User: How can a nanobody grip a surface rich in flexible methionines, with charged residues and backbone polar groups among them? The target is a GYD domain-containing protein from a Deltaproteobacteria bacterium.

Target: MIQINNAKLLKGYDHWKNEFEKESNIQMRERAGIKVLAYGWNEERERMYSVVEIESPESVKQVLMSPEGMQAIQDAGVDMTSMEMIPLT

Starting nanobody: EVQLVESGGGLVQAGGSLRLSCAASGSIEDVFSMRWYRQAPGKQRELVASIIFNGTTKYVDSVKGRFTISRDNAENTLYLQMNSLKPEDTAVYYCWDWVISDEIRDYWGQGTQVTVSS

This is the structural model for those sequences.
């Protein structure tokens, strides 16, 4: 299943991109069954967007609701209270 | 299927307090995020307050220091404590839950009216 993720960033896009591309974060997503299709910054809306293919809703939960995943998201500067996850069919 | 039911709205004089509740009518597991929205007549619905599963909260500036969002994890009940109410707080208040379970989806409540008289 494919979904669009987006959120505000507290530490800027370059910081987020560096964290997002770290090998440990790539491996965390791979273990959870998350394949990144695209990502970028929307200047007008001032939000990060990513498009991911996930194996199941459990894949998202393993990242977002685990201590390791929460720390990685916080380190990347994602404002989790702004996060949106939009499933595509 | 889950339905969200708001309660605790009503008529109150300016400066007064109300506590809104949002209870699930079914079983909700793995709630990621919960929010209160409000919509005044003729206006767009706006975010009021948000809380995520780890307790992190956020508020729109106009309610900071006056409103408090909280939840009871054991009962899956969301609360909004509203103090120092102003006429501009008059709106229908909606609860909203974002759930990661067999699907990733949201649920909306039907709304509860809050009216603040001057």
């Amino acid at each position: 299943m494919i979904q669009i993720n987006n959120a505000k960033l507290l530490k800027g896009y370059d910081h987020w991109k560096n964290e997002f591309e770290k090998e440990s974060n790539i491996q965390m997503r791979e273990r959870a069954g998350i394949k990144v299709l695209a990502y970028g910054w929307n200047e007008e809306r001032e939000r990060m967007y990513s498009v991911v293919e996930i194996e199941s809703p459990e894949s998202v939960k393993q990242v977002l609701m685990s201590p390791e995943g929460m720390q990685a998201i916080q380190d990347a500067g994602v404002d989790m209270t702004s996060m949106e996850m939009i499933p595509l069919t | 299927e889950v339905q969200l039911v708001e309660s605790g709205g009503g008529l109150v004089q300016a400066g007064g307090s109300l506590r809104l509740s949002c209870a699930a009518s079914g079983s909700i597991e793995d709630v990621f995020s919960m929010r209160w929205y409000r919509q005044a007549p003729g206006k767009q619905r706006e975010l009021v307050a948000s809380i995520i599963f780890n307790g992190t909260t956020k508020y729109v500036d106009s309610v900071k220091g006056r409103f408090t969002i909280s939840r009871d994890n054991a009962e899956n009940t969301l609360y909004l404590q509203m103090n120092s109410l102003k006429p501009e707080d008059t709106a229908v208040y909606y609860c909203w839950d974002w759930v990661i379970s067999d699907e990733i989806r949201d649920y909306w409540g039907q709304g509860t009216q809050v009216t603040v008289s001057s």

Reply: It has to fit greasy side chains together without stranding polar groups. All structures and binding outcomes here are computed from models of the complex, not measured. Mutations are in the binder, numbered sequentially rather than by an antibody scheme.

User: Would F32I, in CDR1, disrupt binding?

Reply: No, predicted binding looks undisturbed. Phe32 touches target Leu64, Met80, Met83 and Met85, while the smaller isoleucine keeps only Leu64. A new salt bridge from binder Glu29 to target Lys61 may compensate. The parent sequence stays.

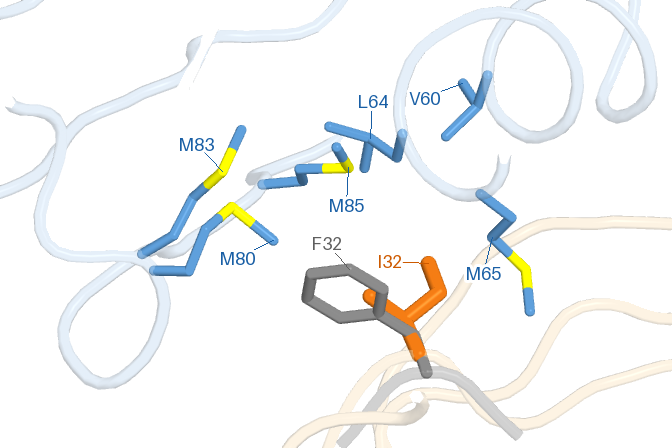
F32I near target Leu64, Met80, Met83 and Met85, with the old side chain gray, the new one orange and target residues blue. Only one of the repeated predictions is pictured each time, with dashes for its possible hydrogen bonds; a bond that most other predictions lack is treated as absent in the text.

User: Hypothetically, would T56N in CDR2 make binding worse or better?

Reply: Neither, in the model. Thr56 rests on target Thr81 and asparagine only grazes it, suggesting that this contact contributes little. Thr56 stays.

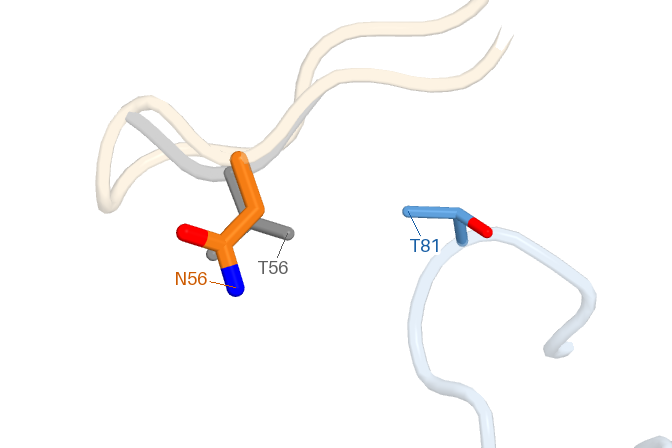
T56N beside target Thr81.

User: How does the CDR1 variant M34R compare with the parent sequence?

Reply: It is predicted to bind about equally. Neither side chain makes lasting contact with the target, and Met34 is retained.

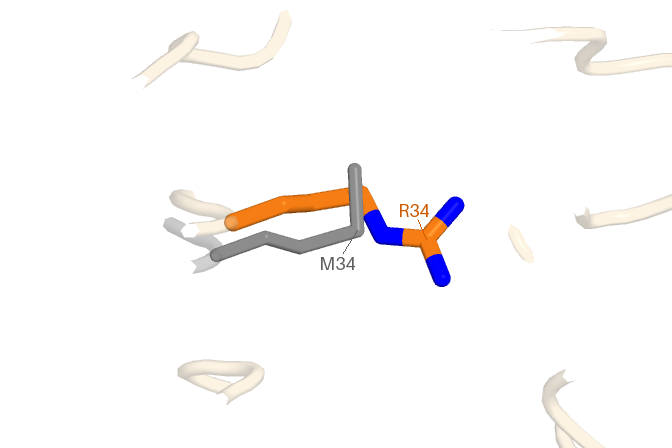
M34R, with no target residue close enough to show.

User: Would T56S disrupt binding?

Reply: No, computed binding is essentially unchanged. Serine lacks threonine's methyl group and lets go of target Thr81, while binder Ile104 picks up target Met85. The mutation is not kept.

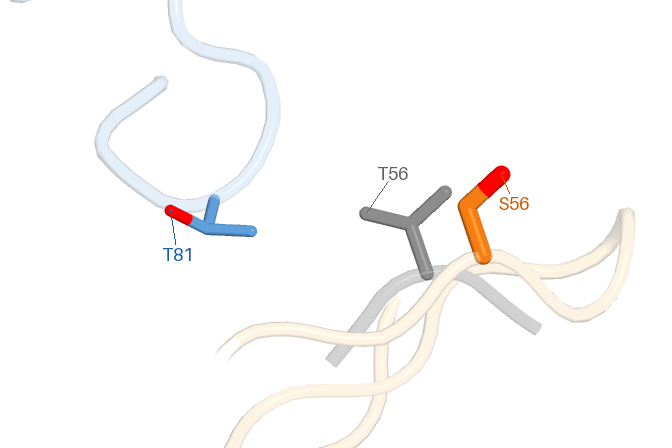
T56S beside target Thr81.

User: Would W98F in CDR3 make it worse or better?

Reply: Better, by prediction. Both rings lie against target Met85, but binder Ile100 now also reaches target Val60. The smaller ring may let the loop settle closer. This becomes the parent sequence.

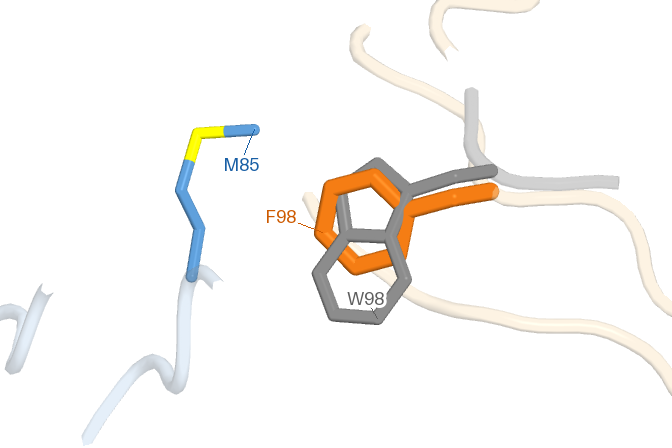
W98F beside target Met85.

User: Describe how the CDR2 variant I52F binds.

Reply: More weakly than the parent sequence, in the model. Ile52 spans target Met80 and Thr81, whereas phenylalanine touches only Met80. Binder Phe32 also trades target Met80, Met83 and Met85 for Met70, so the bulky ring probably displaces its neighbors. Ile52 stays.

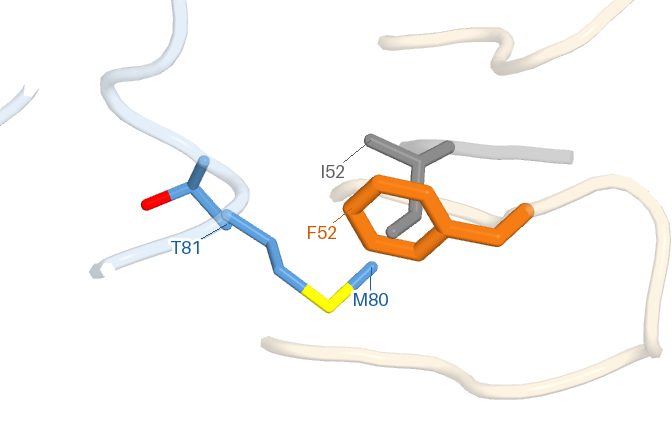
I52F beside target Met80 and Thr81.

User: Would F32Y/T56L/F98L disrupt binding?

Reply: No, it enhances predicted binding. Tyr32 keeps target Leu64, Met83 and Met85, and exchanges packing against Met65 and Met80 for a hydrogen bond to the Met80 backbone. Leu56 still touches target Thr81, and Leu98 target Met85. Anchoring a greasy ring with a directional bond is plausibly useful, but no mutation can be credited alone. All three carry forward.

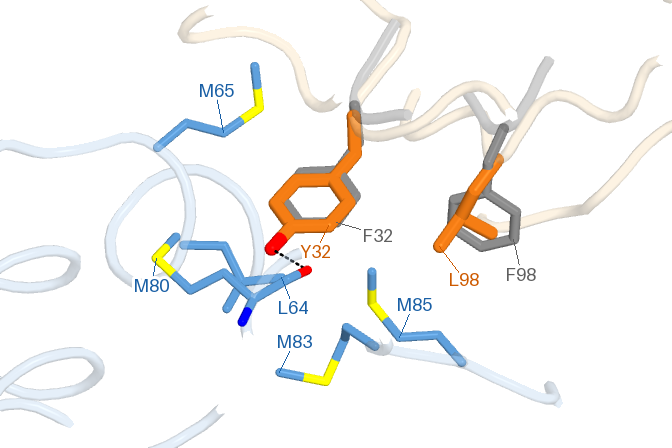
F32Y and F98L near target Leu64, Met80, Met83 and Met85.

User: Is Y32R/S50A/I104L worse or better?

Reply: Predicted to be far worse, with no reliable bound arrangement to inspect. In the parent sequence, Tyr32 and CDR2's Ser50 hydrogen-bond to the target backbone at Met80 and Thr81, and CDR3's Ile104 covers target Pro57, Val60 and Met85. Alanine cannot make serine's bond, and arginine brings charge to a greasy patch, but the culprit is uncertain. None is kept.

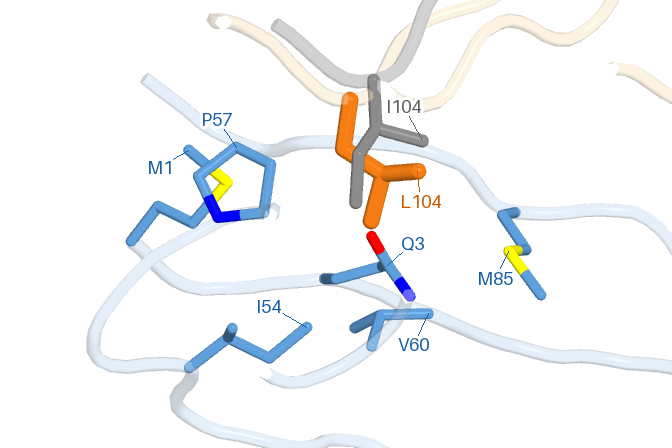
I104L near target Pro57, Val60 and Met85.

User: How does the CDR3 variant I100F compare?

Reply: It is expected to bind more tightly. Ile100 touches target Pro57, Lys61 and Met85; phenylalanine keeps the first two and swaps Met85 for Val60. Its flat ring may fit this helical surface better. Binder Arg105 also gains target Pro87, while Tyr32 leaves target Met85. This is the new parent sequence.

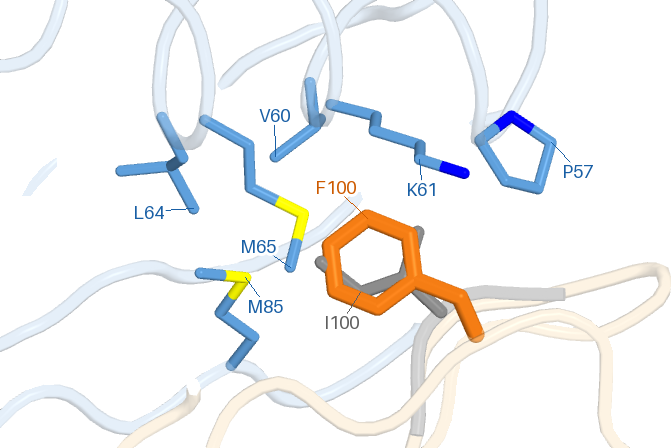
I100F near target Pro57, Val60, Lys61 and Met85.

User: Would S33L/I52V/S101G disrupt binding?

Reply: Yes, severely in the model. In CDR1, Ser33 has no stable target contact, but leucine meets target Thr81. Val52 keeps isoleucine's partners, and position 101 still only brushes target Pro57. Three binder–target contacts disappear: Tyr32's bond to the Met80 backbone, Arg35's salt bridge to Glu84, and Phe53's packing against Met80. The parent sequence stands.

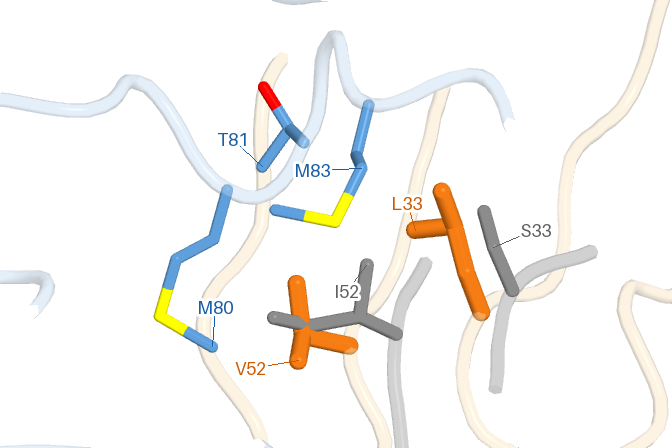
S33L and I52V near target Met80, Thr81 and Met83.

User: Would S33L alone be worse or better?

Reply: Far worse by prediction, so it is dropped. Leu33 again meets target Thr81 and the same three contacts vanish, so this mutation is enough to cause those losses. Its bulk probably wedges the binder away from the target backbone.

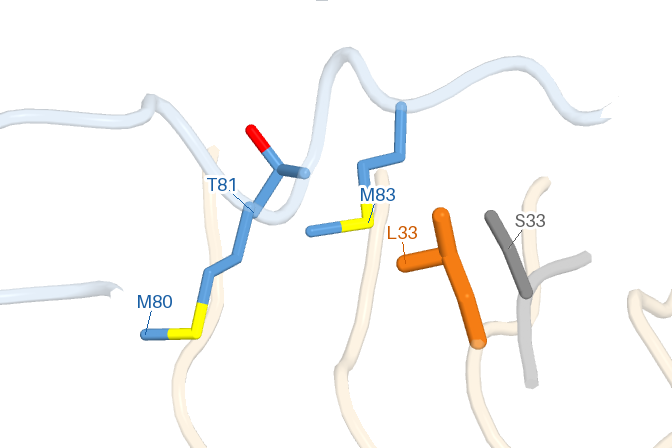
S33L near target Met80, Thr81 and Met83.

User: Describe how S33L/I52V/V99G binds.

Reply: Much more weakly than the parent sequence, as modeled. Position 99 in CDR3 has no steady target contact either way, and Val52 keeps target Met80 and Thr81. Leu33 sits on Thr81 with the same three losses. Extra packing of binder Phe100 against target Leu64 and Met85 apparently cannot compensate, and nothing is kept.

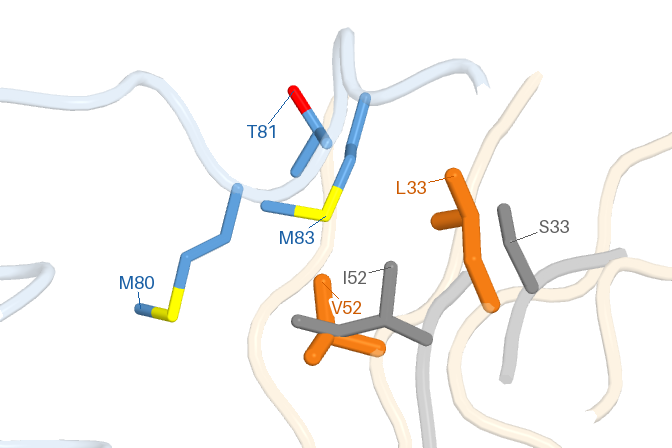
S33L and I52V near target Met80, Thr81 and Met83.

User: Would E29T/S33L/V99G disrupt binding?

Reply: Yes, predicted binding falls, though less steeply. Leu33 again touches target Thr81, the same three contacts go, and Gly99 stays clear of the target. In CDR1, Glu29 has no stable partner here, whereas Thr29 hydrogen-bonds to target Lys61. That may soften the loss, but it is not tested alone. The parent sequence stays.

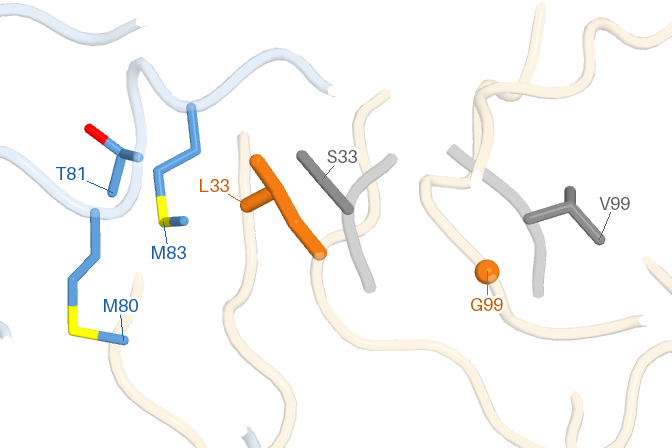
S33L and V99G, with target Met80, Thr81 and Met83.

User: Is R35K/L56F/L98N worse or better?

Reply: Far worse in the prediction, which yields no trustworthy complex. In the parent sequence, CDR1's Arg35 bonds to the target backbone at Thr81, Ser82 and Met83 and pairs with Glu84. Lysine keeps the charge but lacks arginine's broad fan of hydrogen-bond donors. Asparagine also replaces a greasy partner of target Met85, and phenylalanine adds bulk by target Thr81. Any could be responsible, and none is kept.

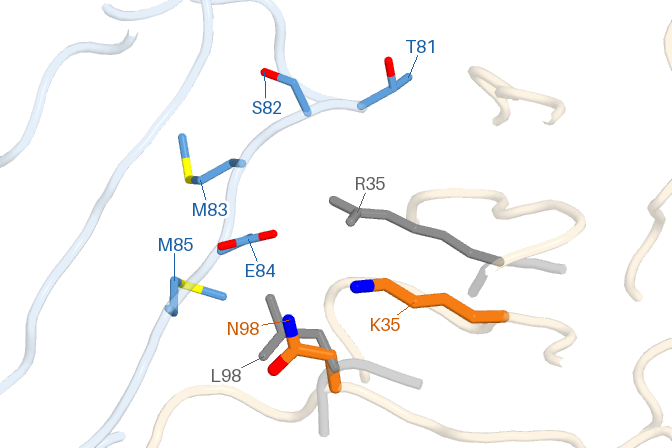
R35K and L98N near target Thr81, Ser82, Met83, Glu84 and Met85.

User: How does M34Q compare?

Reply: Its predicted binding is much weaker, so Met34 stays. Neither side chain holds the target, yet binder Tyr32 loses its backbone bond, Phe53 loses target Met80, and Phe100 loses target Pro57. The effect is presumably indirect. The contacts do not explain why arginine is tolerated here in the starting sequence.

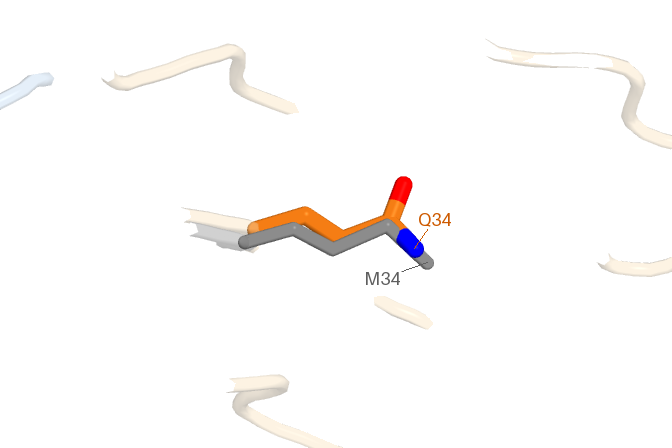
M34Q, with no target residue close enough to show.

User: Would Y32L/F100W/D106N disrupt binding?

Reply: Yes, the model shows a large loss. Leu32 touches only target Met85 and has no hydroxyl for the backbone bond. Trp100 adds target Leu64 and Met85, while Asn106 loses aspartate's faint touch on Met85. Binder Arg35 also loses target Glu84. The larger ring's extra contacts do not rescue this combination, which is dropped.

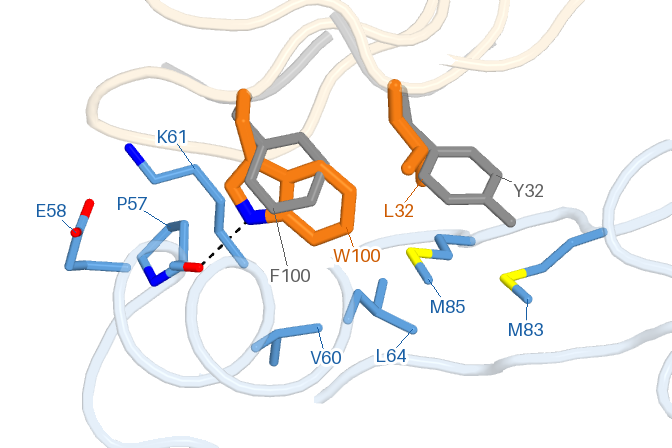
Y32L and F100W near target Pro57, Val60, Lys61, Leu64, Met83 and Met85.

User: Would I52T/L56I/F100I be worse or better?

Reply: Far worse, as computed, so it is not adopted. Thr52 and Ile56 keep their predecessors' partners, and Ile100 trades target Val60 for Met85, undoing an earlier favorable mutation. Binder Tyr32's backbone bond and Arg35's salt bridge also go. The blame cannot be divided among the three.

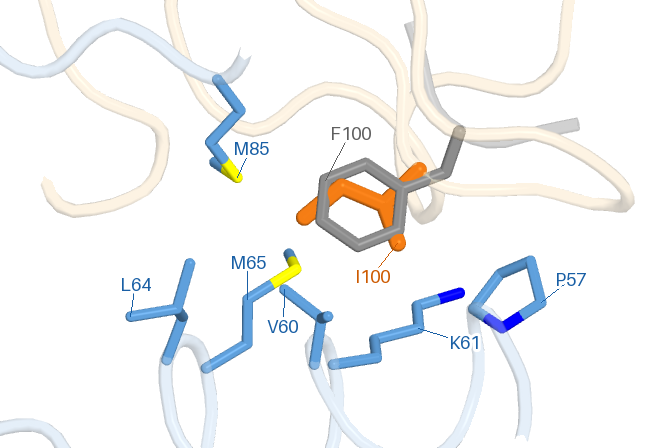
F100I near target Pro57, Val60, Lys61 and Met85.

User: Which design is best overall?

Reply: The one carrying F32Y/T56L/W98L/I100F relative to the start. It is predicted to bind far better, with a confidently modeled interface.

Final nanobody: EVQLVESGGGLVQAGGSLRLSCAASGSIEDVYSMRWYRQAPGKQRELVASIIFNGLTKYVDSVKGRFTISRDNAENTLYLQMNSLKPEDTAVYYCWDLVFSDEIRDYWGQGTQVTVSS

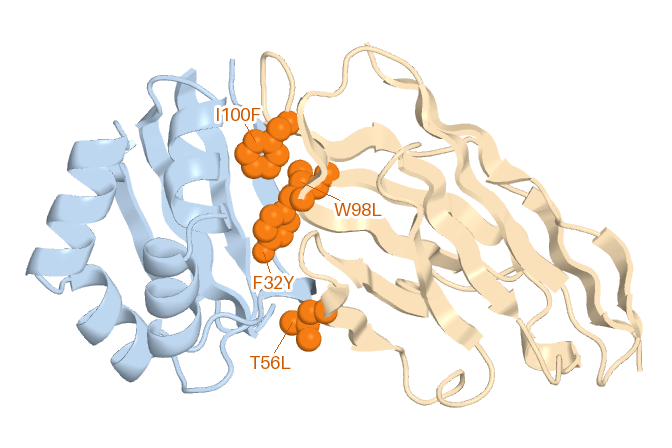
The final complex, with the target pale blue, the binder pale orange and side chains differing from the start as orange spheres.

User: What does this target want from a binder?

Reply: The predictions favor greasy packing around precise hydrogen bonds to the target backbone from Met80 to Met83. Binder Tyr32, Arg35 and Ser50 supply those bonds, and Arg35 also pairs with target Glu84. Losing Tyr32's bond repeatedly accompanies weaker predicted binding.

In CDR3, they favor phenylalanine at 100, against target Pro57, Val60 and Lys61, and a hydrophobic residue smaller than tryptophan at 98, against target Met85. Binder Ile104 lies across both patches. In CDR2, Ile52 covers target Met80 and Thr81, Phe53 meets target methionines, and position 56 tolerates several side chains. Binder Asp30 and Lys58 pair with target Lys61 and Asp79.

The models argue against leucine at binder position 33, phenylalanine at 52 and glutamine at 34. Added packing is generally disfavored when it costs the polar anchors.